# Mutating a minibinder against a Deinococcus LprI-like protein

A tyrosine on a loop, beside helices bearing aromatic, aliphatic and charged side chains, is the landmark of this site. It belongs to the target, a lysozyme inhibitor LprI-like N-terminal domain-containing protein from Deinococcus.

Target sequence: MKGYCSGLLLLALLALSPLQSRAQAQTSCNYPVGTFDQVYCVNKVTLQADTEMNTAYQKLLRKLPVSAQQTLRQTQRAWMAKRDNDCVDGYTVYVNCTHDMTVSRLNFLNDRLRECNAAGCQPSKLR

Starting minibinder, 65 residues: MEKYRVEIDITDLSPMEALRLLVEILDDVNVSSPPTMRKNGSGKKVLVINLDDEEDKEKVLEYAQ

Predicted structure:
Amino acid sequence: MKGYCSGLLLLALLALSPLQSRAQAQTSCNYPVGTFDQVYCVNKVTLQADTEMNTAYQKLLRKLPVSAQQTLRQTQRAWMAKRDNDCVDGYTVYVNCTHDMTVSRLNFLNDRLRECNAAGCQPSKLR
Amino acid sequence: MEKYRVEIDITDLSPMEALRLLVEILDDVNVSSPPTMRKNGSGKKVLVINLDDEEDKEKVLEYAQ
């Protein structure tokens, strides 16, 4: 999974353009200049993925039957704790790890949302 | 080259909250070197921001509140 550098080319280029009010960042994260640009850009891509995941979570929460909403809240909380456990070591955040886990969870949540919008939610898949 | 060093206590922030804070700062000021995270002498986790401009230092201090 290469979400932060290649695949995303961040078609988010449009989204990055409005965010070019930055200290030392480049106009695009496709070709960062030096280590600082790479760190800044990877962090922004990861934050964007986290925001998208939280949006998908809220959309799914609103579509689920009330009885399944608690399951989603509990499993999302557990997943976030797992992300922190797997991708953080003391003072170091492994941003690629964080990004890859977040995109995977986003895809999972979107799959569940598509089911709700089609043949019906499948609460047994939330676990 | 860096004239000012600001440490922001992030001990109670989640990793994603710390990342958001970092990005907001970098969007608002010109740092003189890449920010780092470390444990300080009192055991707190801190985000370390180095700056050359006093105006940027004052802006970063507002985030520390």

All structures here are predicted, and each change in binding is a computational model's judgment of those structures rather than a measurement. Each step mutates the best design so far, called the template, and is compared with it.

## Step 1: T11S/P34M/K39P

With T11S/P34M/K39P, predicted affinity rises, and this variant becomes the template. The starting design cannot be placed reliably on the target, but now the binder's loop residue Met34 rests against target Phe36 and Val39, while Pro39, in its second strand, meets target Tyr91. Binder Ser11 makes no lasting contact. Nonpolar packing at separate patches plausibly settles the binder, though no single mutation can take the credit.

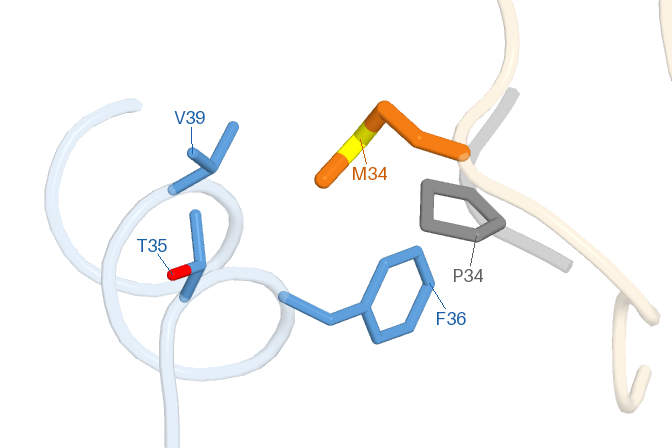
P34M near target Thr35, Phe36 and Val39, with the old side chain gray, the new one orange and target residues blue. The close-ups each come from a single predicted structure, whose polar contacts are dashed; a bond that most other predictions lack is treated as absent in the text.

## Step 2: L22F/P35D/R38K

L22F/P35D/R38K ranks lower and is dropped. Phe22, in the binder's first helix, presses on target Asn43, which leucine only grazed, and Lys38 gains packing and a backbone hydrogen bond with target Tyr91. However, the binder shifts, separating its Met34 from target Val39 and its Pro39 from Tyr91. The new contacts apparently fail to repay that loss.

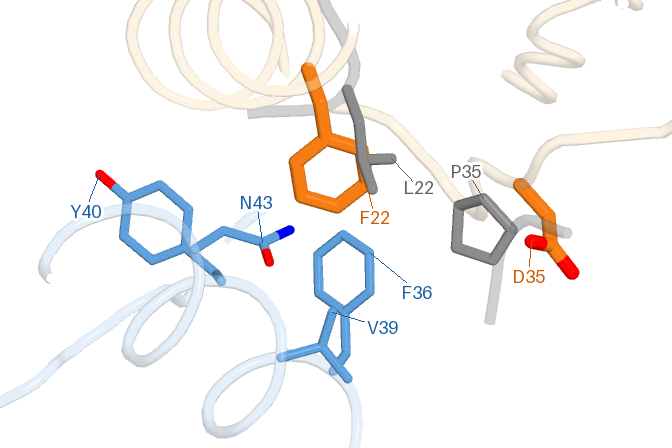
L22F/P35D with target Phe36, Val39, Tyr40 and Asn43.

## Step 3: R20V/M34I/R38I

Predicted binding is reduced by R20V/M34I/R38I, so the template stays. Binder Arg20 had leaned on target Leu47, Met34 on Phe36 and Val39, and Arg38 faintly on Tyr91; the variant has no dependable placement. Each mutation trades a long, flexible side chain for a shorter, branched one, so lost reach is a possible cause.

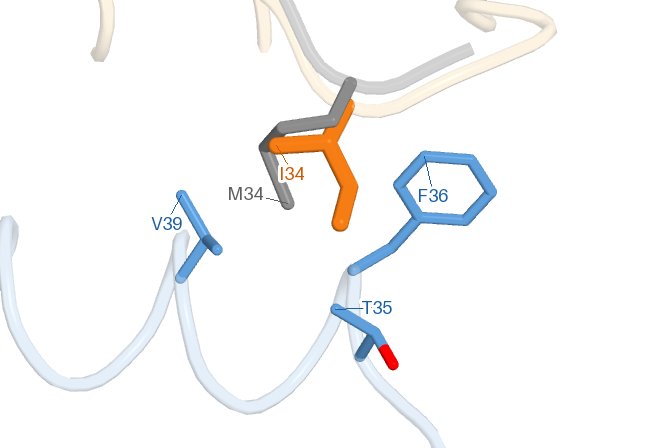
M34I beside target Thr35, Phe36 and Val39.

## Step 4: M16W/R20H/K45Q

M16W/R20H/K45Q is a far poorer predicted binder and is discarded. In the template, Met16 of the first helix lies among target Leu47, Asp50 and Arg83, Arg20 also touches Leu47, and Lys45 of the third strand lies against Tyr91. No convincing arrangement survives. Tryptophan may be too bulky for methionine's place, although either accompanying mutation could also be responsible.

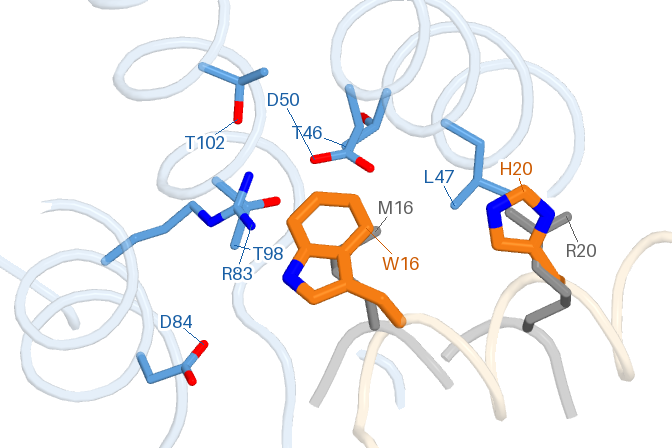
M16W/R20H amid target residues including Leu47, Asp50 and Arg83.

## Step 5: L19V/V23F

Predicted affinity falls with L19V/V23F, and neither mutation is kept. Binder Phe23 retains valine's contacts with target Asn43, Lys44 and Leu47 and adds Tyr40, while binder position 19 moves from target Val93 and Val95 to Leu47. In the shifted complex, the binder's Arg20 gains hydrogen bonds, but its Met16 exchanges target Leu47 and Arg83 for Thr98 and its Val31 leaves target Phe36. Reshaping this helix face seems to cost packing elsewhere.

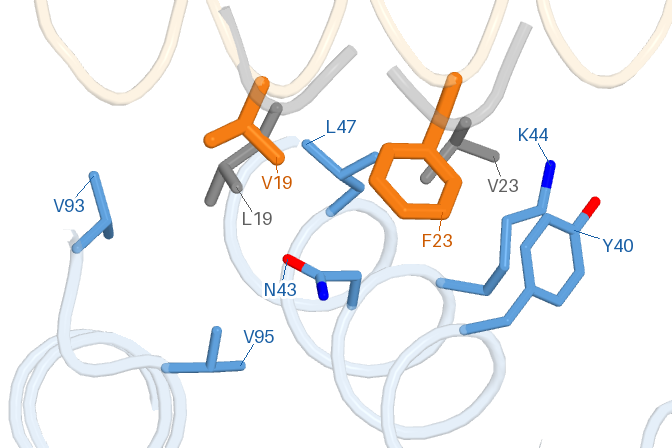
L19V/V23F with target Tyr40, Asn43, Lys44, Leu47, Val93 and Val95.

## Step 6: E2A/R38G

E2A/R38G leaves predicted binding essentially unchanged, and the template is retained. Binder position 2 has no persistent target contact in either form, and position 38 skims target Tyr91 whether it is arginine or glycine. The arginine side chain therefore appears dispensable.

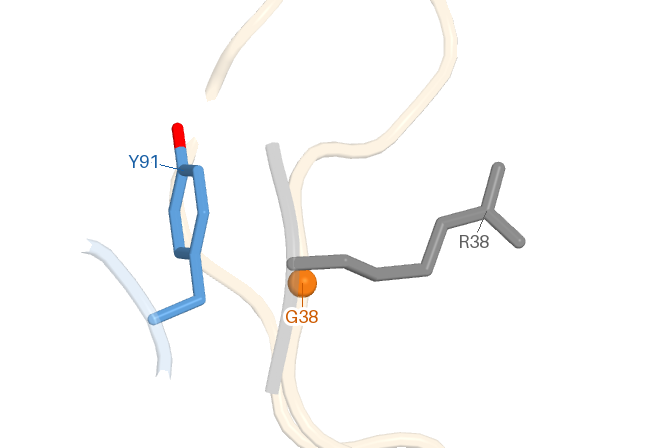
R38G next to target Tyr91.

## Step 7: L26W/V31L/P39Y

L26W/V31L/P39Y ranks about level with the template and is not adopted. Binder Trp26 keeps leucine's contacts with target Phe36 and Tyr40 and reaches Val39; Leu31 still meets target Phe36, and Tyr39 still meets Tyr91. The binder repositions, bringing its Leu19 against target Asn43 and Thr46. These larger side chains are tolerated together, but added contact brings no evident advantage.

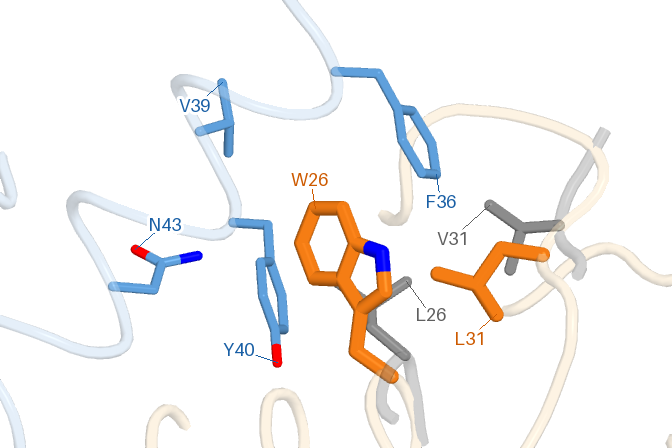
L26W/V31L near target Phe36, Val39, Tyr40 and Asn43.

## Step 8: R38T/K45Y

R38T/K45Y is computed to be unfavorable and is set aside. Both binder positions had adjoined target Tyr91, Arg38 loosely and Lys45 more closely, and the variant cannot be docked with confidence. Since arginine seemed dispensable in step 6, suspicion leans toward K45Y: lysine's flexible hydrocarbon stem may fit against the ring better than another ring does.

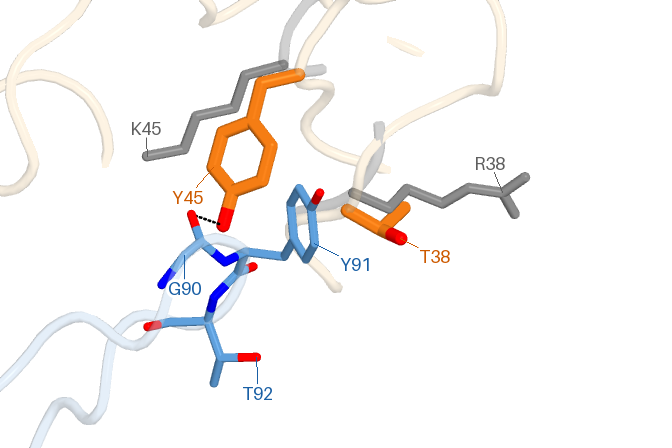
R38T/K45Y by target Gly90, Tyr91 and Thr92.

## Step 9: L26V/R38G

L26V/R38G is a better predicted binder, and both mutations enter the template. Val26, in the first helix, touches target Phe36 and Tyr40 as leucine did, and Gly38 remains at the fringe of target Tyr91. Binder Met34 now also reaches Tyr40. Because R38G made little difference alongside E2A, L26V is the likelier contributor, perhaps by leaving room for the methionine.

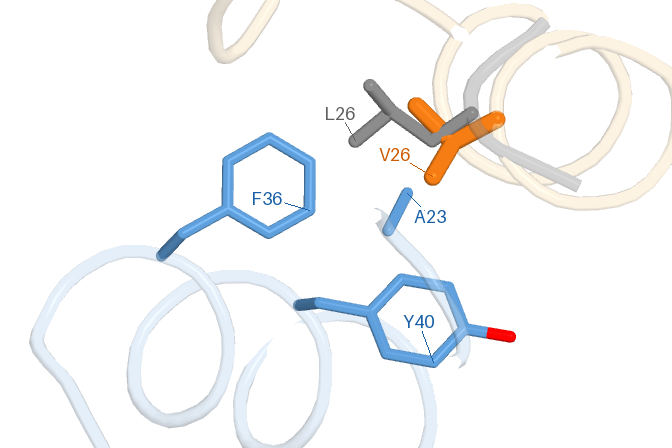
L26V with target Ala23, Phe36 and Tyr40.

## Step 10: L19N/R20I/K45V

Predicted affinity falls sharply with L19N/R20I/K45V, which is rejected. In the current template, binder Leu19 nestles against target Asn43, Thr46 and Leu47, Arg20 against Leu47, and Lys45 against Tyr91. The variant's placement is uncertain. Burying a polar amide in leucine's place could be costly, but the other mutations also alter interface residues.

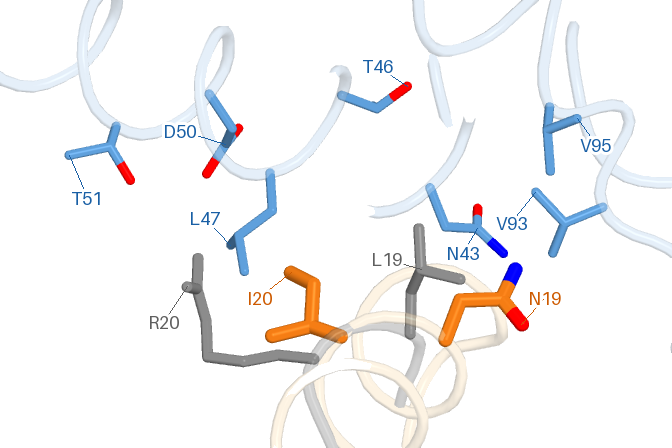
L19N/R20I among target residues including Asn43, Thr46, Leu47 and Asp50.

## Step 11: V26T/K45E

V26T/K45E ranks far lower, leaving the template as it is. No reliable complex emerges, so any explanation rests on the old contacts. Threonine resembles valine in shape but brings a hydroxyl to the rings of target Phe36 and Tyr40. Glutamate shortens the side chain lying on target Tyr91 and reverses its charge. Either could undermine packing.

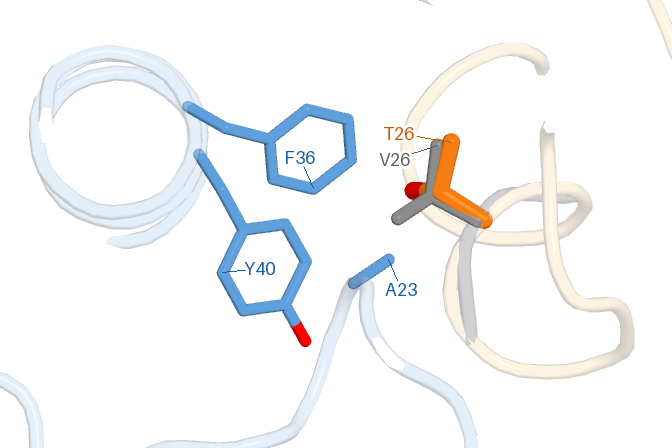
V26T, laid onto the earlier design's pose, with target Ala23, Phe36 and Tyr40.

## Step 12: L19D/N30S/M37F

L19D/N30S/M37F is computed to be strongly unfavorable and goes no further. Binder Asn30 and Met37 had only brushed target Arg22 and Tyr91, respectively, whereas Leu19 was seated on Asn43, Thr46 and Leu47. The variant lacks a well-defined binding mode. Aspartate is the natural suspect, because stripping water from a carboxylate is expensive without a compensating partner.

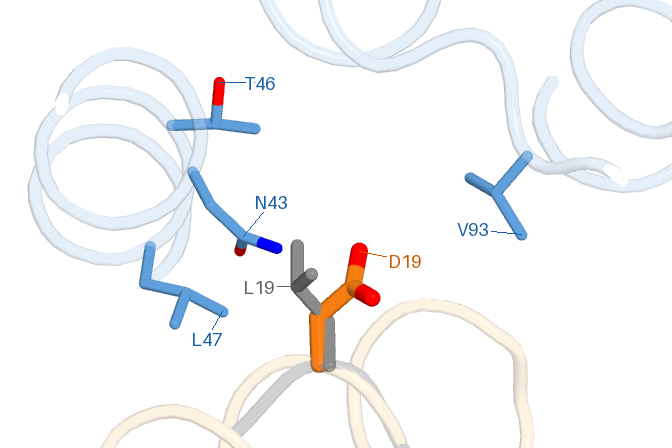
L19D beside target Asn43, Thr46, Leu47 and Val93.

## Step 13: P15L/L19E/R20K

Predicted binding is greatly reduced by P15L/L19E/R20K, and the template stands. Binder Pro15 had rested on target Asp84 and Val88, with Leu19 and Arg20 sharing target Leu47; the new contacts cannot be assigned reliably. Asparagine, aspartate and glutamate at position 19 all accompany large losses, suggesting a need for a nonpolar residue, though none is tested alone.

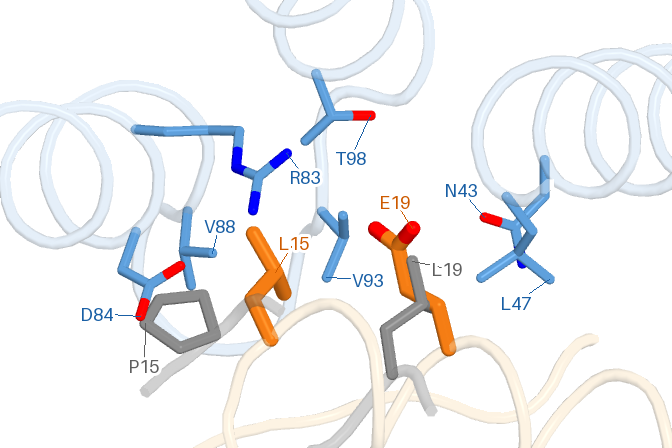
P15L/L19E near target residues including Asn43, Leu47, Asp84 and Val88.

## Step 14: G38P/G43S

G38P/G43S gives a much poorer predicted binder and is not kept. Both binder glycines had lightly touched target Tyr91; Pro38 now sits against it, and Ser43 makes no stable contact. The binder moves, gaining a salt bridge to target Lys44 and hydrogen bonds to Asp89 and Thr92, but its Met16 leaves target Leu47 and its Pro39 leaves Tyr91. Replacing glycines restricts backbone geometry, which may distort these strands.

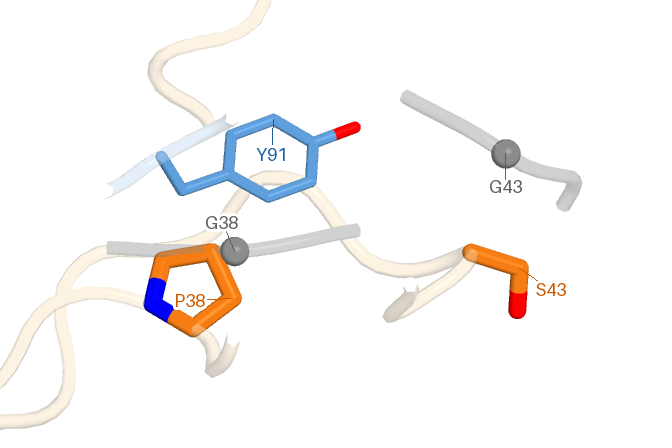
G38P/G43S around target Tyr91.

## Step 15: V23Y/D28T/G38L

With V23Y/D28T/G38L, predicted affinity falls steeply, so the template remains. Binder Tyr23 adds packing with target Tyr40 and a hydrogen bond to Asn43, and binder Asp27 pairs with target Lys44. Position 28 stays out of steady contact and position 38 stays marginal. Meanwhile, binder Val26 loses target Phe36 and Met34 loses Tyr40. As in step 5, a rigid ring at position 23 may disturb neighboring packing.

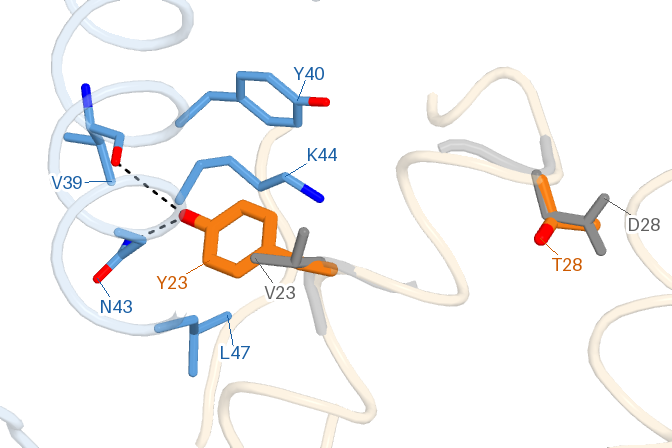
V23Y/D28T with target Val39, Tyr40, Asn43, Lys44 and Leu47.

## Step 16: V26I/P39F

V26I/P39F ranks much lower and is abandoned. Binder Ile26 still contacts target Phe36 and Tyr40, and Phe39 still contacts Tyr91, but binder Lys45 loses its hold on that tyrosine. The contacts do not fully explain so large a drop, especially as bulkier residues at both positions were tolerated in step 7, on an earlier template.

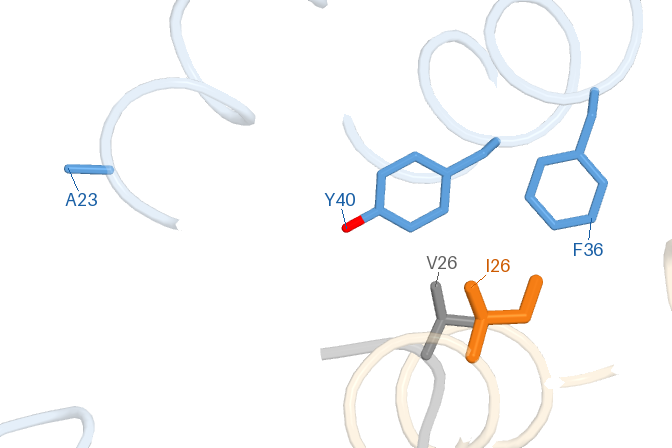
V26I by target Ala23, Phe36 and Tyr40.

## Step 17: T36S/N40G/V60A

T36S/N40G/V60A is computed to be favorable and becomes the template. Binder positions 36 and 40, in the second strand, and 60, in the second helix, have no sustained target contact before or after. Elsewhere, binder Met37 gains target Val93 while Val23 loses target Asn43. The benefit may come indirectly through the binder's fold; the contacts offer no clear cause.

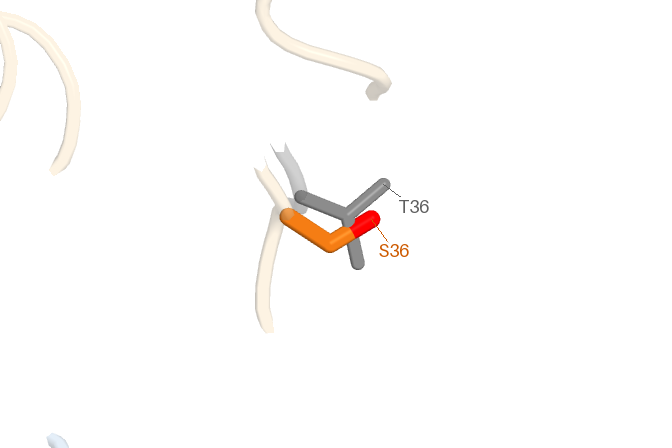
T36S, with no target residue near enough to be drawn.

## Step 18: V23M/E62K

Predicted binding is improved by V23M/E62K, and both mutations are carried forward. Where valine touched target Lys44 and Leu47, Met23 also spans Tyr40 and Asn43, and binder Asp27 forms a salt bridge with Lys44. Position 62, in the second helix, remains off the interface. Methionine may supply the reach of an aromatic residue while bending around its neighbors, although a charge effect from E62K cannot be excluded.

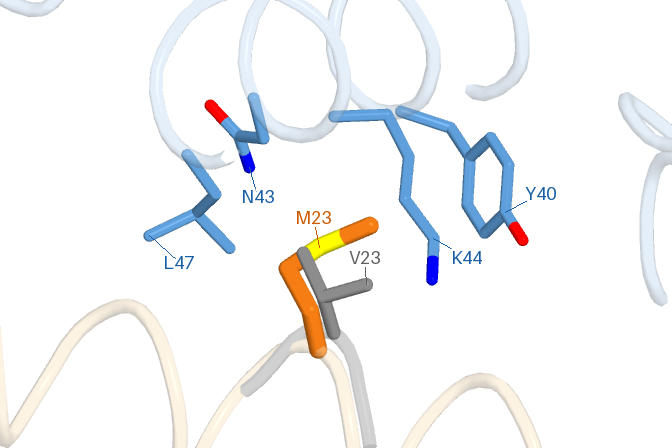
V23M with target Tyr40, Asn43, Lys44 and Leu47.

## The final design and what the target favors

The step 18 design is the best overall. It ranks far higher than the start, has a confidently predicted interface, and carries T11S/V23M/L26V/P34M/T36S/R38G/K39P/N40G/V60A/E62K.

Final sequence: MEKYRVEIDISDLSPMEALRLLMEIVDDVNVSSMPSMGPGGSGKKVLVINLDDEEDKEKALKYAQ

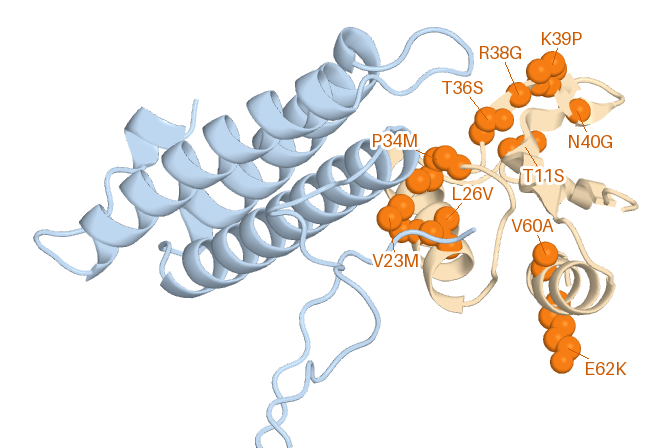
The whole final complex, with the target pale blue, the binder pale orange and side chains that differ from the start as orange spheres.

The predictions favor a largely nonpolar face on the binder's first helix: Pro15 against target Asp84 and Val88, Met16 against Asp50, Arg83 and Thr98, Leu19 against Asn43 and Leu47, and a flexible Met23 stretching from Tyr40 to Leu47. Polar partners line this face. Binder Arg20 forms a salt bridge with target Asp50 and a hydrogen bond with Thr51, and binder Asp27 does likewise with Lys44 and Tyr40.

At the target's Phe36, Val39 and Tyr40 patch, the favored cover is hydrophobic, made of the binder's compact Val26 and Val31 and its long Met34. At the target's loop, Tyr91 is best met by the ring of binder Pro39 and the long side chain of Lys45, with binder Met37 on target Val93.

The predictions discourage polar or acidic residues at binder position 19, aromatic rings at 23, and replacement of Met16, Arg20 or Lys45, though each lesson comes from combined mutations. They also tend to disfavor new contacts gained at the expense of existing packing around target Phe36, Tyr40 and Tyr91.